The target is a DUF4430 domain-containing protein from a Deltaproteobacteria bacterium, and the sequence used may be one domain of it.

Target sequence: MRPLSGVIVKTSTPGKFEKQMIEVTVTIDFGPTGRRPFEALVTVPDKSTVLDVLWNRLPVTTSPRYGMEHFVEEIDGVKNDFASDRGWRFEVNGRSSNVPAERYLVRNGDWIKWLYLVGSCS

Starting binder, a 66-residue minibinder: NDEEQILKMKEFVWVLRNNYAPELFPKIAKEAKKKLSEKELKKIYEKLSKFSPELAEKFKKEVGLN

A model of the two together, with the target as the first chain:
């Protein structure tokens, strides 16, 4: 008997004109905080962004900074801490993005990974 | 305030090194130029140099150091 994936995801979006839904995987790697990674399968409308997927599933704080309207400041209680070289970034399918999370249109089967990096030093 | 400048410098170093999207790098560099003294811009250059000389030279060109 196969186990189900770790989380059952609720329908995220109230009705618009678009009826197509896609499924994506989101992983949150909290890095050195000691928190266990979060992983979920998320159902969102076609043309949703990386940011929309994140907002659908976890509490997120954003602010307008760095040419982005919604620069991610905090995911699930874990804030950027630039004094300690820690902050949030994301990958899709194991690769860095050419566009910010607020503009990256996800496709069915994408794997989105948010990482809380201690990384500016290495 | 010097402490505020230093914190902003560290923030810009992190954001520039972790380059969310390459097209934002010039915009972030120019924002750093607007907000920071030449002293702190040179510190950004030095810190980027230890990570990636290529990235540091890109920053230097964007902000017009030297």
């Amino acid at each position: 008997m196969r186990p189900l994936s770790g989380v059952i995801v609720k329908t995220s979006t109230p009705g618009k004109f678009e009826k197509q839904m896609i499924e994506v995987t989101v992983t949150i790697d909290f890095g050195p905080t000691g928190r266990r990674p979060f992983e979920a399968l998320v159902t969102v409308p076609d043309k949703s962004t990386v940011l929309d997927v994140l907002w659908n599933r976890l509490p997120v704080t954003t602010s307008p900074r760095y040419g982005m309207e919604h620069f991610v400041e905090e995911i699930d209680g874990v804030k950027n801490d630039f004094a300690s070289d820690r902050g949030w970034r994301f990958e899709v399918n194991g690769r860095s993005s050419n566009v910010p999370a607020e503009r990256y249109l996800v496709r069915n089967g994408d794997w989105i990974k948010w990482l809380y990096l201690v990384g500016s030093c290495s | 305030n010097d402490e505020e400048q230093i914190l902003k410098m560290k923030e810009f170093v992190w954001v520039l090194r972790n380059n969310y999207a390459p097209e934002l790098f010039p915009k972030i560099a120019k924002e750093a130029k607007k907000k920071l003294s030449e002293k702190e811009l040179k510190k950004i250059y030095e810190k980027l140099s230890k990570f990636s000389p290529e990235l540091a030279e890109k920053f230097k060109k964007e902000v017009g150091l030297n």

Structures and mutation effects alike were computed, the effects from interface scores, and none was measured by experiment.

## Variant 1: tryptophan 14 to histidine, glutamate 31 to serine

In the starting design, binder Trp14 on helix 1 lay against target Phe82, Asp85, Arg86, Gly87 and Leu117. Binder Glu31 on helix 2 only grazed target Tyr66.

With these two mutations, predicted binding improved, and both were carried forward. His14 touched target Phe82, Gly87 and Trp88, and its side chain hydrogen-bonded to the backbone of Trp88. Ser31 had no lasting contact. Elsewhere, binder Leu7 reached Phe82 and binder Lys10 formed a salt bridge with Asp85. Histidine's polarity may suit this spot, though the two mutations were not separated.

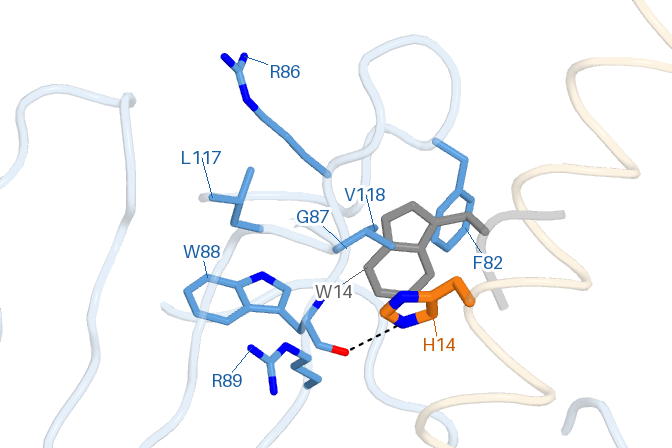
Tryptophan 14 to histidine, with the old side chain in gray, the new one in orange and target residues, including Phe82, Gly87 and Trp88, in blue. Throughout, dashed lines are the polar contacts of just the one model drawn; the text follows the consensus of the predictions, so the two can differ.

## Variant 2: phenylalanine 12 to tyrosine, arginine 17 to methionine, alanine 21 to aspartate

Binder Phe12 on helix 1 brushed target Tyr66. On the same helix, the Arg17 side chain hydrogen-bonded to the backbone of target Ser120. Binder Ala21, in the loop after helix 1, rested on target Pro100.

It seems that this trio, placed in the best design so far, was favorable to predicted binding; all three were kept. Tyr12 made fuller contact with Tyr66, while Met17 lost its hold on the target. Asp21 touched target Asn98 and Val99, paired backbone to backbone with Asn98, and formed a salt bridge with Arg103. That match of opposite charges is a plausible source of the gain, but the trio was tested only together.

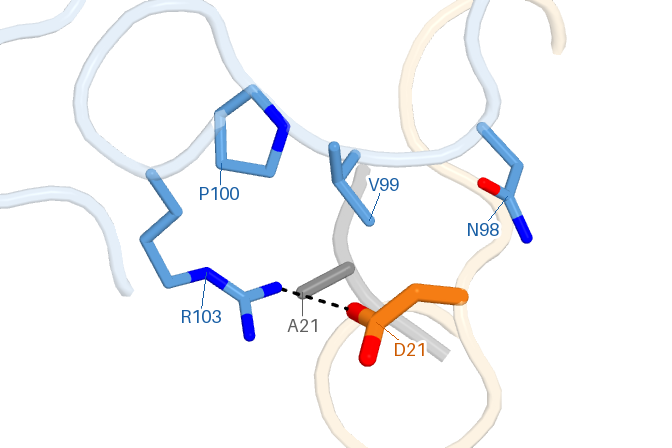
Alanine 21 to aspartate, with target residues Asn98, Val99, Pro100 and Arg103.

## Variant 3: tyrosine 12 to phenylalanine, histidine 14 to phenylalanine, leucine 24 to asparagine

Before the change, binder Tyr12 lay on target Tyr66, and binder His14 held the Trp88 backbone while touching Phe82 and Gly87. Binder Leu24, at the start of helix 2, met target Gly67, Met68 and Pro100.

Owing to these mutations, the complex was predicted to weaken severely, and the best design so far stayed as it was. Phe12 still covered Tyr66, and Phe14 still touched Phe82, Gly87 and Trp88. Asn24 kept Pro100 and gained a hydrogen bond to Arg103. One likely cost is that phenylalanine's side chain cannot replace histidine's hydrogen bond at position 14.

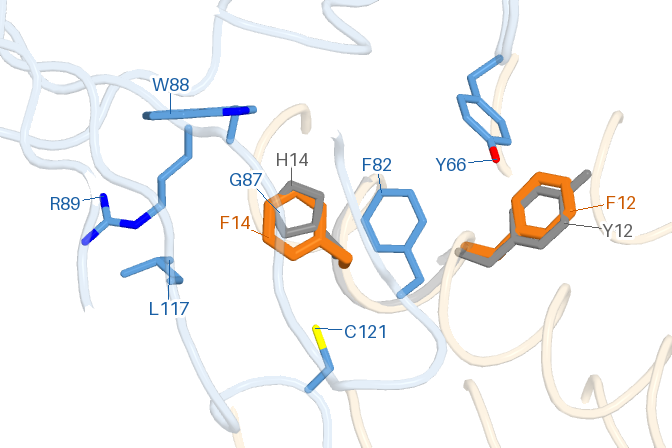
Histidine 14 and tyrosine 12, both to phenylalanine, with target residues including Tyr66, Phe82, Gly87 and Trp88.

## Variant 4: histidine 14 to arginine, valine 15 to alanine, isoleucine 28 to leucine

Here binder His14 made the contacts just described. Binder Val15, next to it on helix 1, sat against target Tyr66 and Phe71, and binder Ile28 on helix 2 also covered Tyr66.

Binding-wise, this variant was predicted to be badly impaired, and it was set aside. The model gave no trustworthy placement for the binder, so new contacts cannot be read. Alanine offers less nonpolar surface than valine, which may have contributed, but the three mutations cannot be told apart.

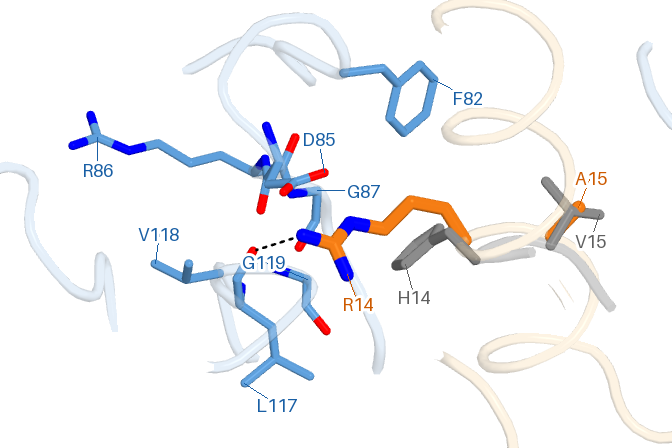
Histidine 14 to arginine and valine 15 to alanine, with target residues including Phe82, Asp85, Arg86 and Gly87.

## Variant 5: valine 13 to aspartate

Binder Val13 on helix 1 made only a marginal contact with target Cys121.

The aspartate 13 variant was predicted to bind the target less avidly than the best design so far, so valine stayed. Asp13 had no lasting contact, and binder Asp21 lost its touch on target Val99. A charged side chain probably suits this edge less well than a small nonpolar one.

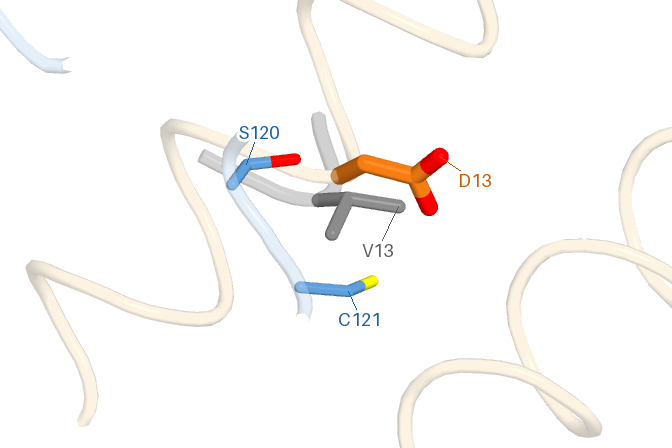
Valine 13 to aspartate, with target residues Ser120 and Cys121.

## Variant 6: leucine 24 to tryptophan

Binder Leu24 still rested on target Gly67, Met68 and Pro100.

With tryptophan at position 24, predicted binding improved, and the mutation was carried forward. Trp24 touched target Val99, Pro100 and Arg103, giving up Gly67 and Met68. Binder Asp21 lost its salt bridge with Arg103. The large aromatic surface against Pro100 and Arg103 may have outweighed that loss.

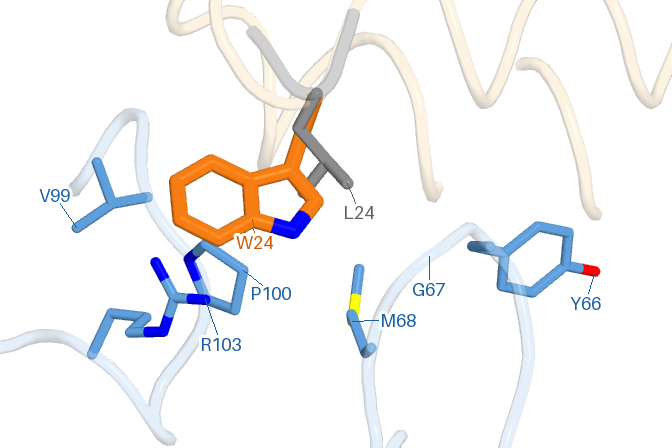
Leucine 24 to tryptophan, with target residues including Gly67, Met68, Val99, Pro100 and Arg103.

## Variant 7: glutamate 11 to leucine, aspartate 21 to glutamate, glutamate 23 to aspartate

Binder Glu11 on helix 1 formed a salt bridge with target Arg65, hydrogen-bonded to Tyr66 and touched Phe82. In the loop, binder Asp21 paired with the Asn98 backbone, and binder Glu23 formed a salt bridge with Arg103.

It seems that these mutations together were strongly unfavorable to predicted binding, and none was kept. No dependable pose emerged, so the new contacts are unknown. Leucine's side chain can supply neither a salt bridge nor a hydrogen bond, a likely handicap beside Arg65 and Tyr66.

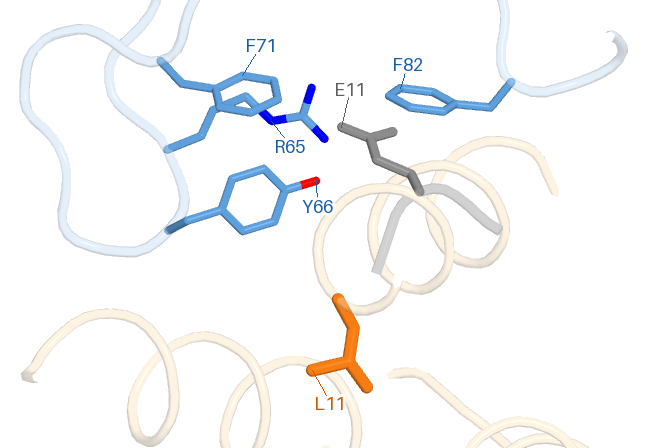
Glutamate 11 to leucine, with the variant laid onto the earlier design's pose and target residues Arg65, Tyr66, Phe71 and Phe82.

## Variant 8: asparagine 19 to tyrosine, tyrosine 20 to histidine, tryptophan 24 to serine

Binder Asn19, in the loop, touched target Met68 and Pro100. Its neighbor Tyr20 paired backbone to backbone with Asn98, and binder Trp24 covered Val99, Pro100 and Arg103.

Owing to these mutations, the complex was predicted to stay about as strong as before, and the best design so far was left unchanged. Tyr19 added contacts with target Phe90 and Val99. His20 kept the backbone pairing and gained another hydrogen bond to Asn98. Ser24 kept Pro100 and hydrogen-bonded to Arg103, while binder Asp21 regained its salt bridge there. Binder Glu11 lost some contact with Tyr66. The polar gains may have offset the lost tryptophan surface.

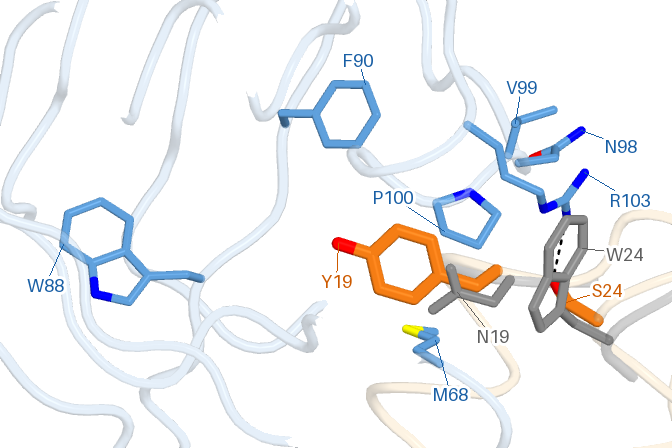
Asparagine 19 to tyrosine and tryptophan 24 to serine, with target residues including Met68, Phe90, Pro100 and Arg103.

## Variant 9: lysine 10 to tyrosine, asparagine 18 to leucine, tryptophan 24 to glutamate

Binder Lys10 on helix 1 touched target Phe82 and formed a salt bridge with Asp85. Binder Asn18, near the helix's end, lay on target Arg89, and Trp24 was as before.

Binding-wise, this variant was predicted to be severely impaired, and it was dropped. Tyr10 met Phe82 and Ala83, Leu18 stayed on Arg89, and Glu24 reached only Gly67. The whole binder shifted, and the backbone pairings of binder Tyr20 and Asp21 with Asn98 were lost. Tyrosine cannot replace lysine's salt bridge with Asp85, which may be part of the cause.

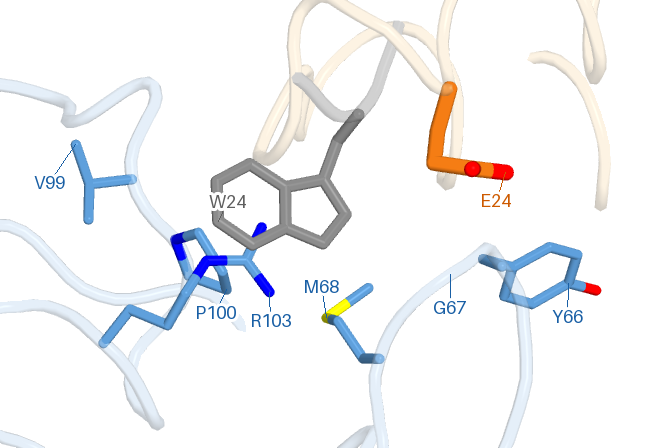
Tryptophan 24 to glutamate, with target residues including Gly67, Val99, Pro100 and Arg103.

## Variant 10: tyrosine 20 to histidine, tryptophan 24 to serine, serine 31 to lysine

Binder Tyr20 and Trp24 held the positions described for variant 8, and binder Ser31 on helix 2 had no lasting contact.

This variant was predicted to bind the target more avidly than the best design so far, and all three mutations were carried forward. His20 kept its backbone pairing with Asn98. Ser24 touched Pro100 and hydrogen-bonded to Arg103, which also regained its salt bridge with binder Asp21. Lys31 lay on target Tyr66. Better polar engagement of Arg103 may have helped, though variant 8 shared that feature without a gain.

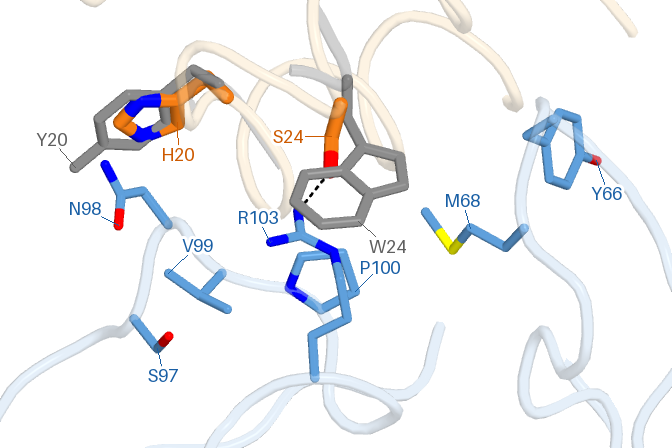
Tryptophan 24 to serine and tyrosine 20 to histidine, with target residues including Asn98, Pro100 and Arg103.

## Variant 11: asparagine 19 to tyrosine, lysine 31 to serine, leucine 55 to valine

Binder Asn19 touched target Met68 and Pro100, and binder Lys31 touched Tyr66. Binder Leu55, on helix 4, was away from the target.

With these mutations, predicted binding weakened, and none was kept. Tyr19 gained Val99, Ser31 merely skimmed Tyr66, and Val55 remained without contact. Binder His20 even added a hydrogen bond to Asn98. The contacts do not explain the loss.

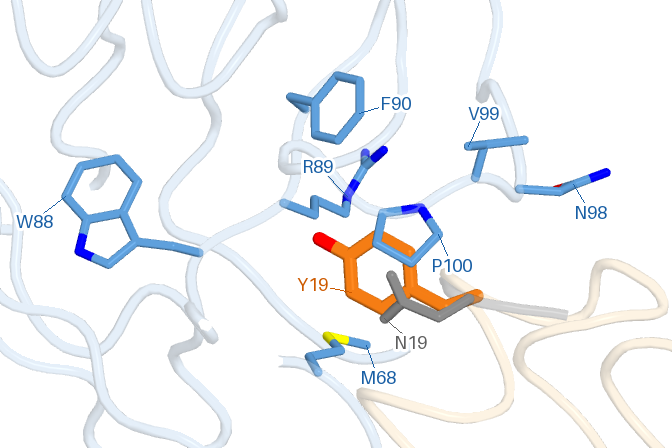
Asparagine 19 to tyrosine, with target residues including Met68, Val99 and Pro100.

## Variant 12: proline 26 to lysine

Binder Pro26 on helix 2 had no lasting contact with the target.

It seems that lysine 26, placed in the best design so far, was unfavorable to predicted binding, so proline stayed. Lys26 made no contact either, but nearby binder Glu23 lost its salt bridge with target Arg103. The added positive charge may have drawn Glu23 away.

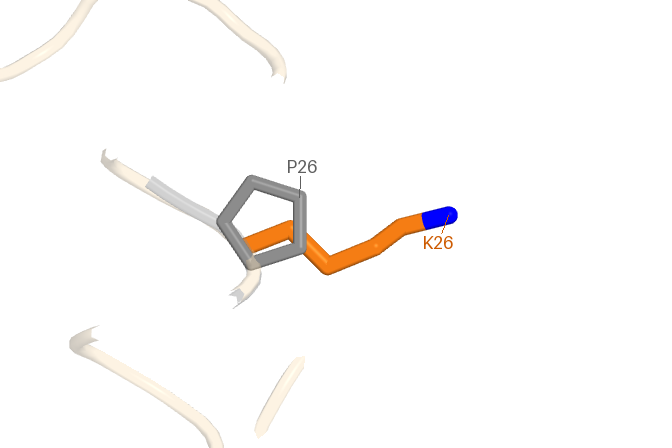
Proline 26 to lysine, with no target residue close enough to be drawn.

## Variant 13: serine 49 to lysine

Binder Ser49, on helix 3, did not touch the target.

Owing to lysine 49, the complex was neither strengthened nor weakened in the prediction, and serine was retained. Lys49 made no contact, which fits the flat result.

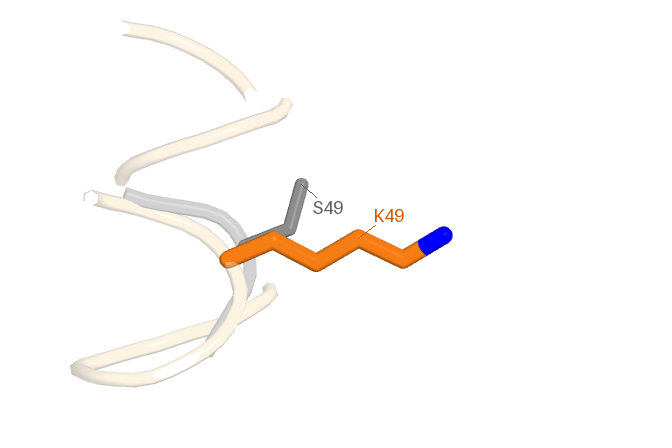
Serine 49 to lysine, with no target residue close enough to be drawn.

## Variant 14: lysine 31 to serine, glutamate 62 to leucine

Binder Lys31 covered part of target Tyr66, while binder Glu62 on helix 4 was clear of the target.

Binding-wise, this variant was predicted to be essentially unchanged, and the best design so far stood. Ser31 scarcely met Tyr66, and Leu62 touched nothing on the target. Binder Glu11 regained contact with Tyr66, which may have compensated for the shorter side chain at 31.

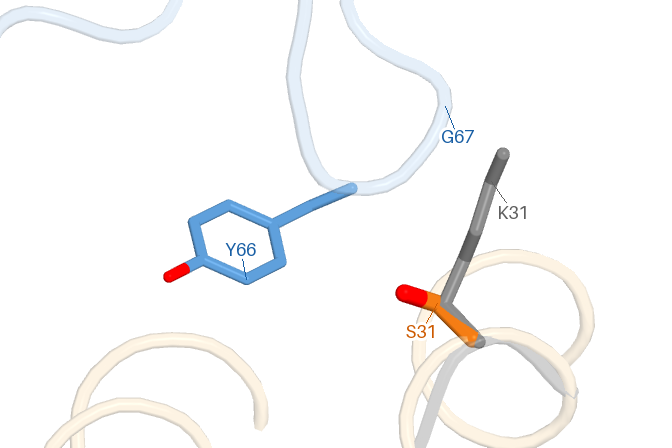
Lysine 31 to serine, with target residues Tyr66 and Gly67.

## Variant 15: glutamate 11 to serine

Binder Glu11 had its salt bridge with target Arg65, a hydrogen bond to Tyr66 and contact with Phe82.

The serine 11 variant was predicted to bind about as well as the best design so far, and glutamate was kept. Ser11 lost the salt bridge but retained the hydrogen bond and the touch on Phe82. Those remaining contacts may be enough here.

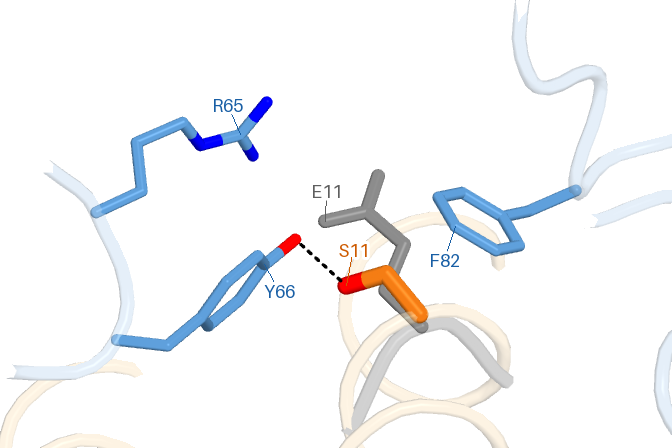
Glutamate 11 to serine, with target residues Arg65, Tyr66 and Phe82.

## Variant 16: lysine 10 to tryptophan, glutamate 11 to valine, histidine 20 to leucine

Binder Lys10 formed its salt bridge with target Asp85, Glu11 engaged Arg65 and Tyr66, and His20 paired with the Asn98 backbone.

With these mutations, predicted binding weakened drastically, and all were rejected. The binder could not be placed reliably, so no new contacts can be described. Replacing three polar side chains with nonpolar ones probably forfeited charge pairing and hydrogen bonding.

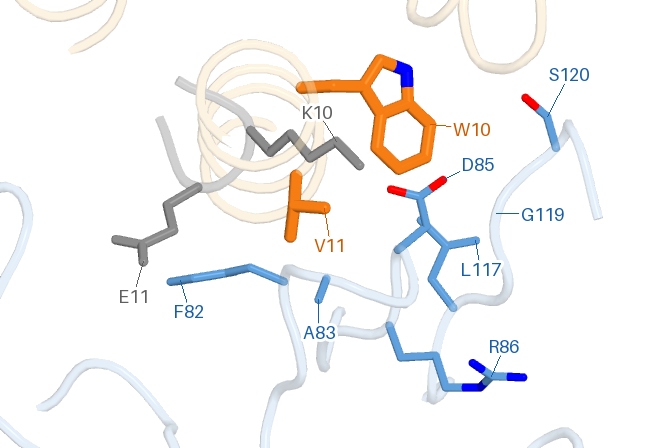
Lysine 10 to tryptophan and glutamate 11 to valine, with target residues including Phe82, Ala83 and Asp85.

## Variant 17: valine 13 to leucine, glutamate 23 to aspartate, lysine 27 to serine

Binder Val13 touched target Cys121, Glu23 formed a salt bridge with Arg103, and Lys27 on helix 2 skirted Gly67.

It seems that this combination was highly unfavorable to predicted binding, and it was not adopted. Leu13 and Ser27 made only faint contact with Cys121 and Gly67, and Asp23 barely reached Arg103. Aspartate's shorter side chain may explain the lost salt bridge.

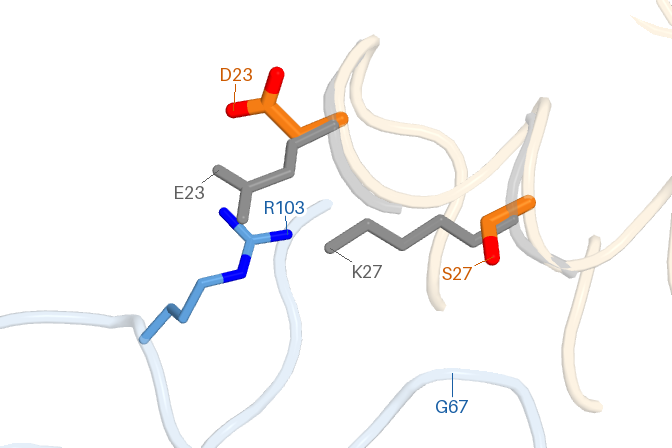
Glutamate 23 to aspartate and lysine 27 to serine, with target residues Gly67 and Arg103.

## The best design and its lessons

Variant 10 remained the best design overall, with predicted binding far better than the start.

Final binder sequence: NDEEQILKMKEYVHVLMNNHDPESFPKIAKKAKKKLSEKELKKIYEKLSKFSPELAEKFKKEVGLN

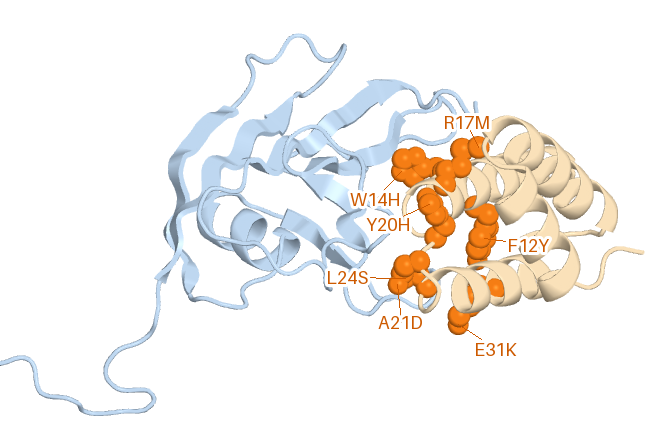
The whole final complex, with the target in pale blue, the binder in pale orange and the side chains that differ from the start as orange spheres.

The predictions favor a binder whose first helix and following loop carry most of the interface. Position 14 did best with histidine, which touches target Phe82 and holds the Trp88 backbone; phenylalanine and arginine appeared only in weakened combinations. Positions 12, 15 and 28 cover Tyr66 with aromatic or nonpolar side chains. Position 13 favors valine over aspartate.

Charge matters at the edges. Lysine 10 suits Asp85, while aspartate 21 and glutamate 23 suit Arg103. Position 11 appears to need a polar side chain more than a charge, since serine matched glutamate, while leucine and valine occurred only in failed combinations. Position 24 is adaptable: tryptophan improved on leucine, and serine later served well alongside histidine 20 and lysine 31.

The predictions advise against exchanging several polar contacts for nonpolar ones at once, and against assuming that a residue without target contact is free to change: serine 49 was, but proline 26 was not. Where mutations came together, their separate effects remain open.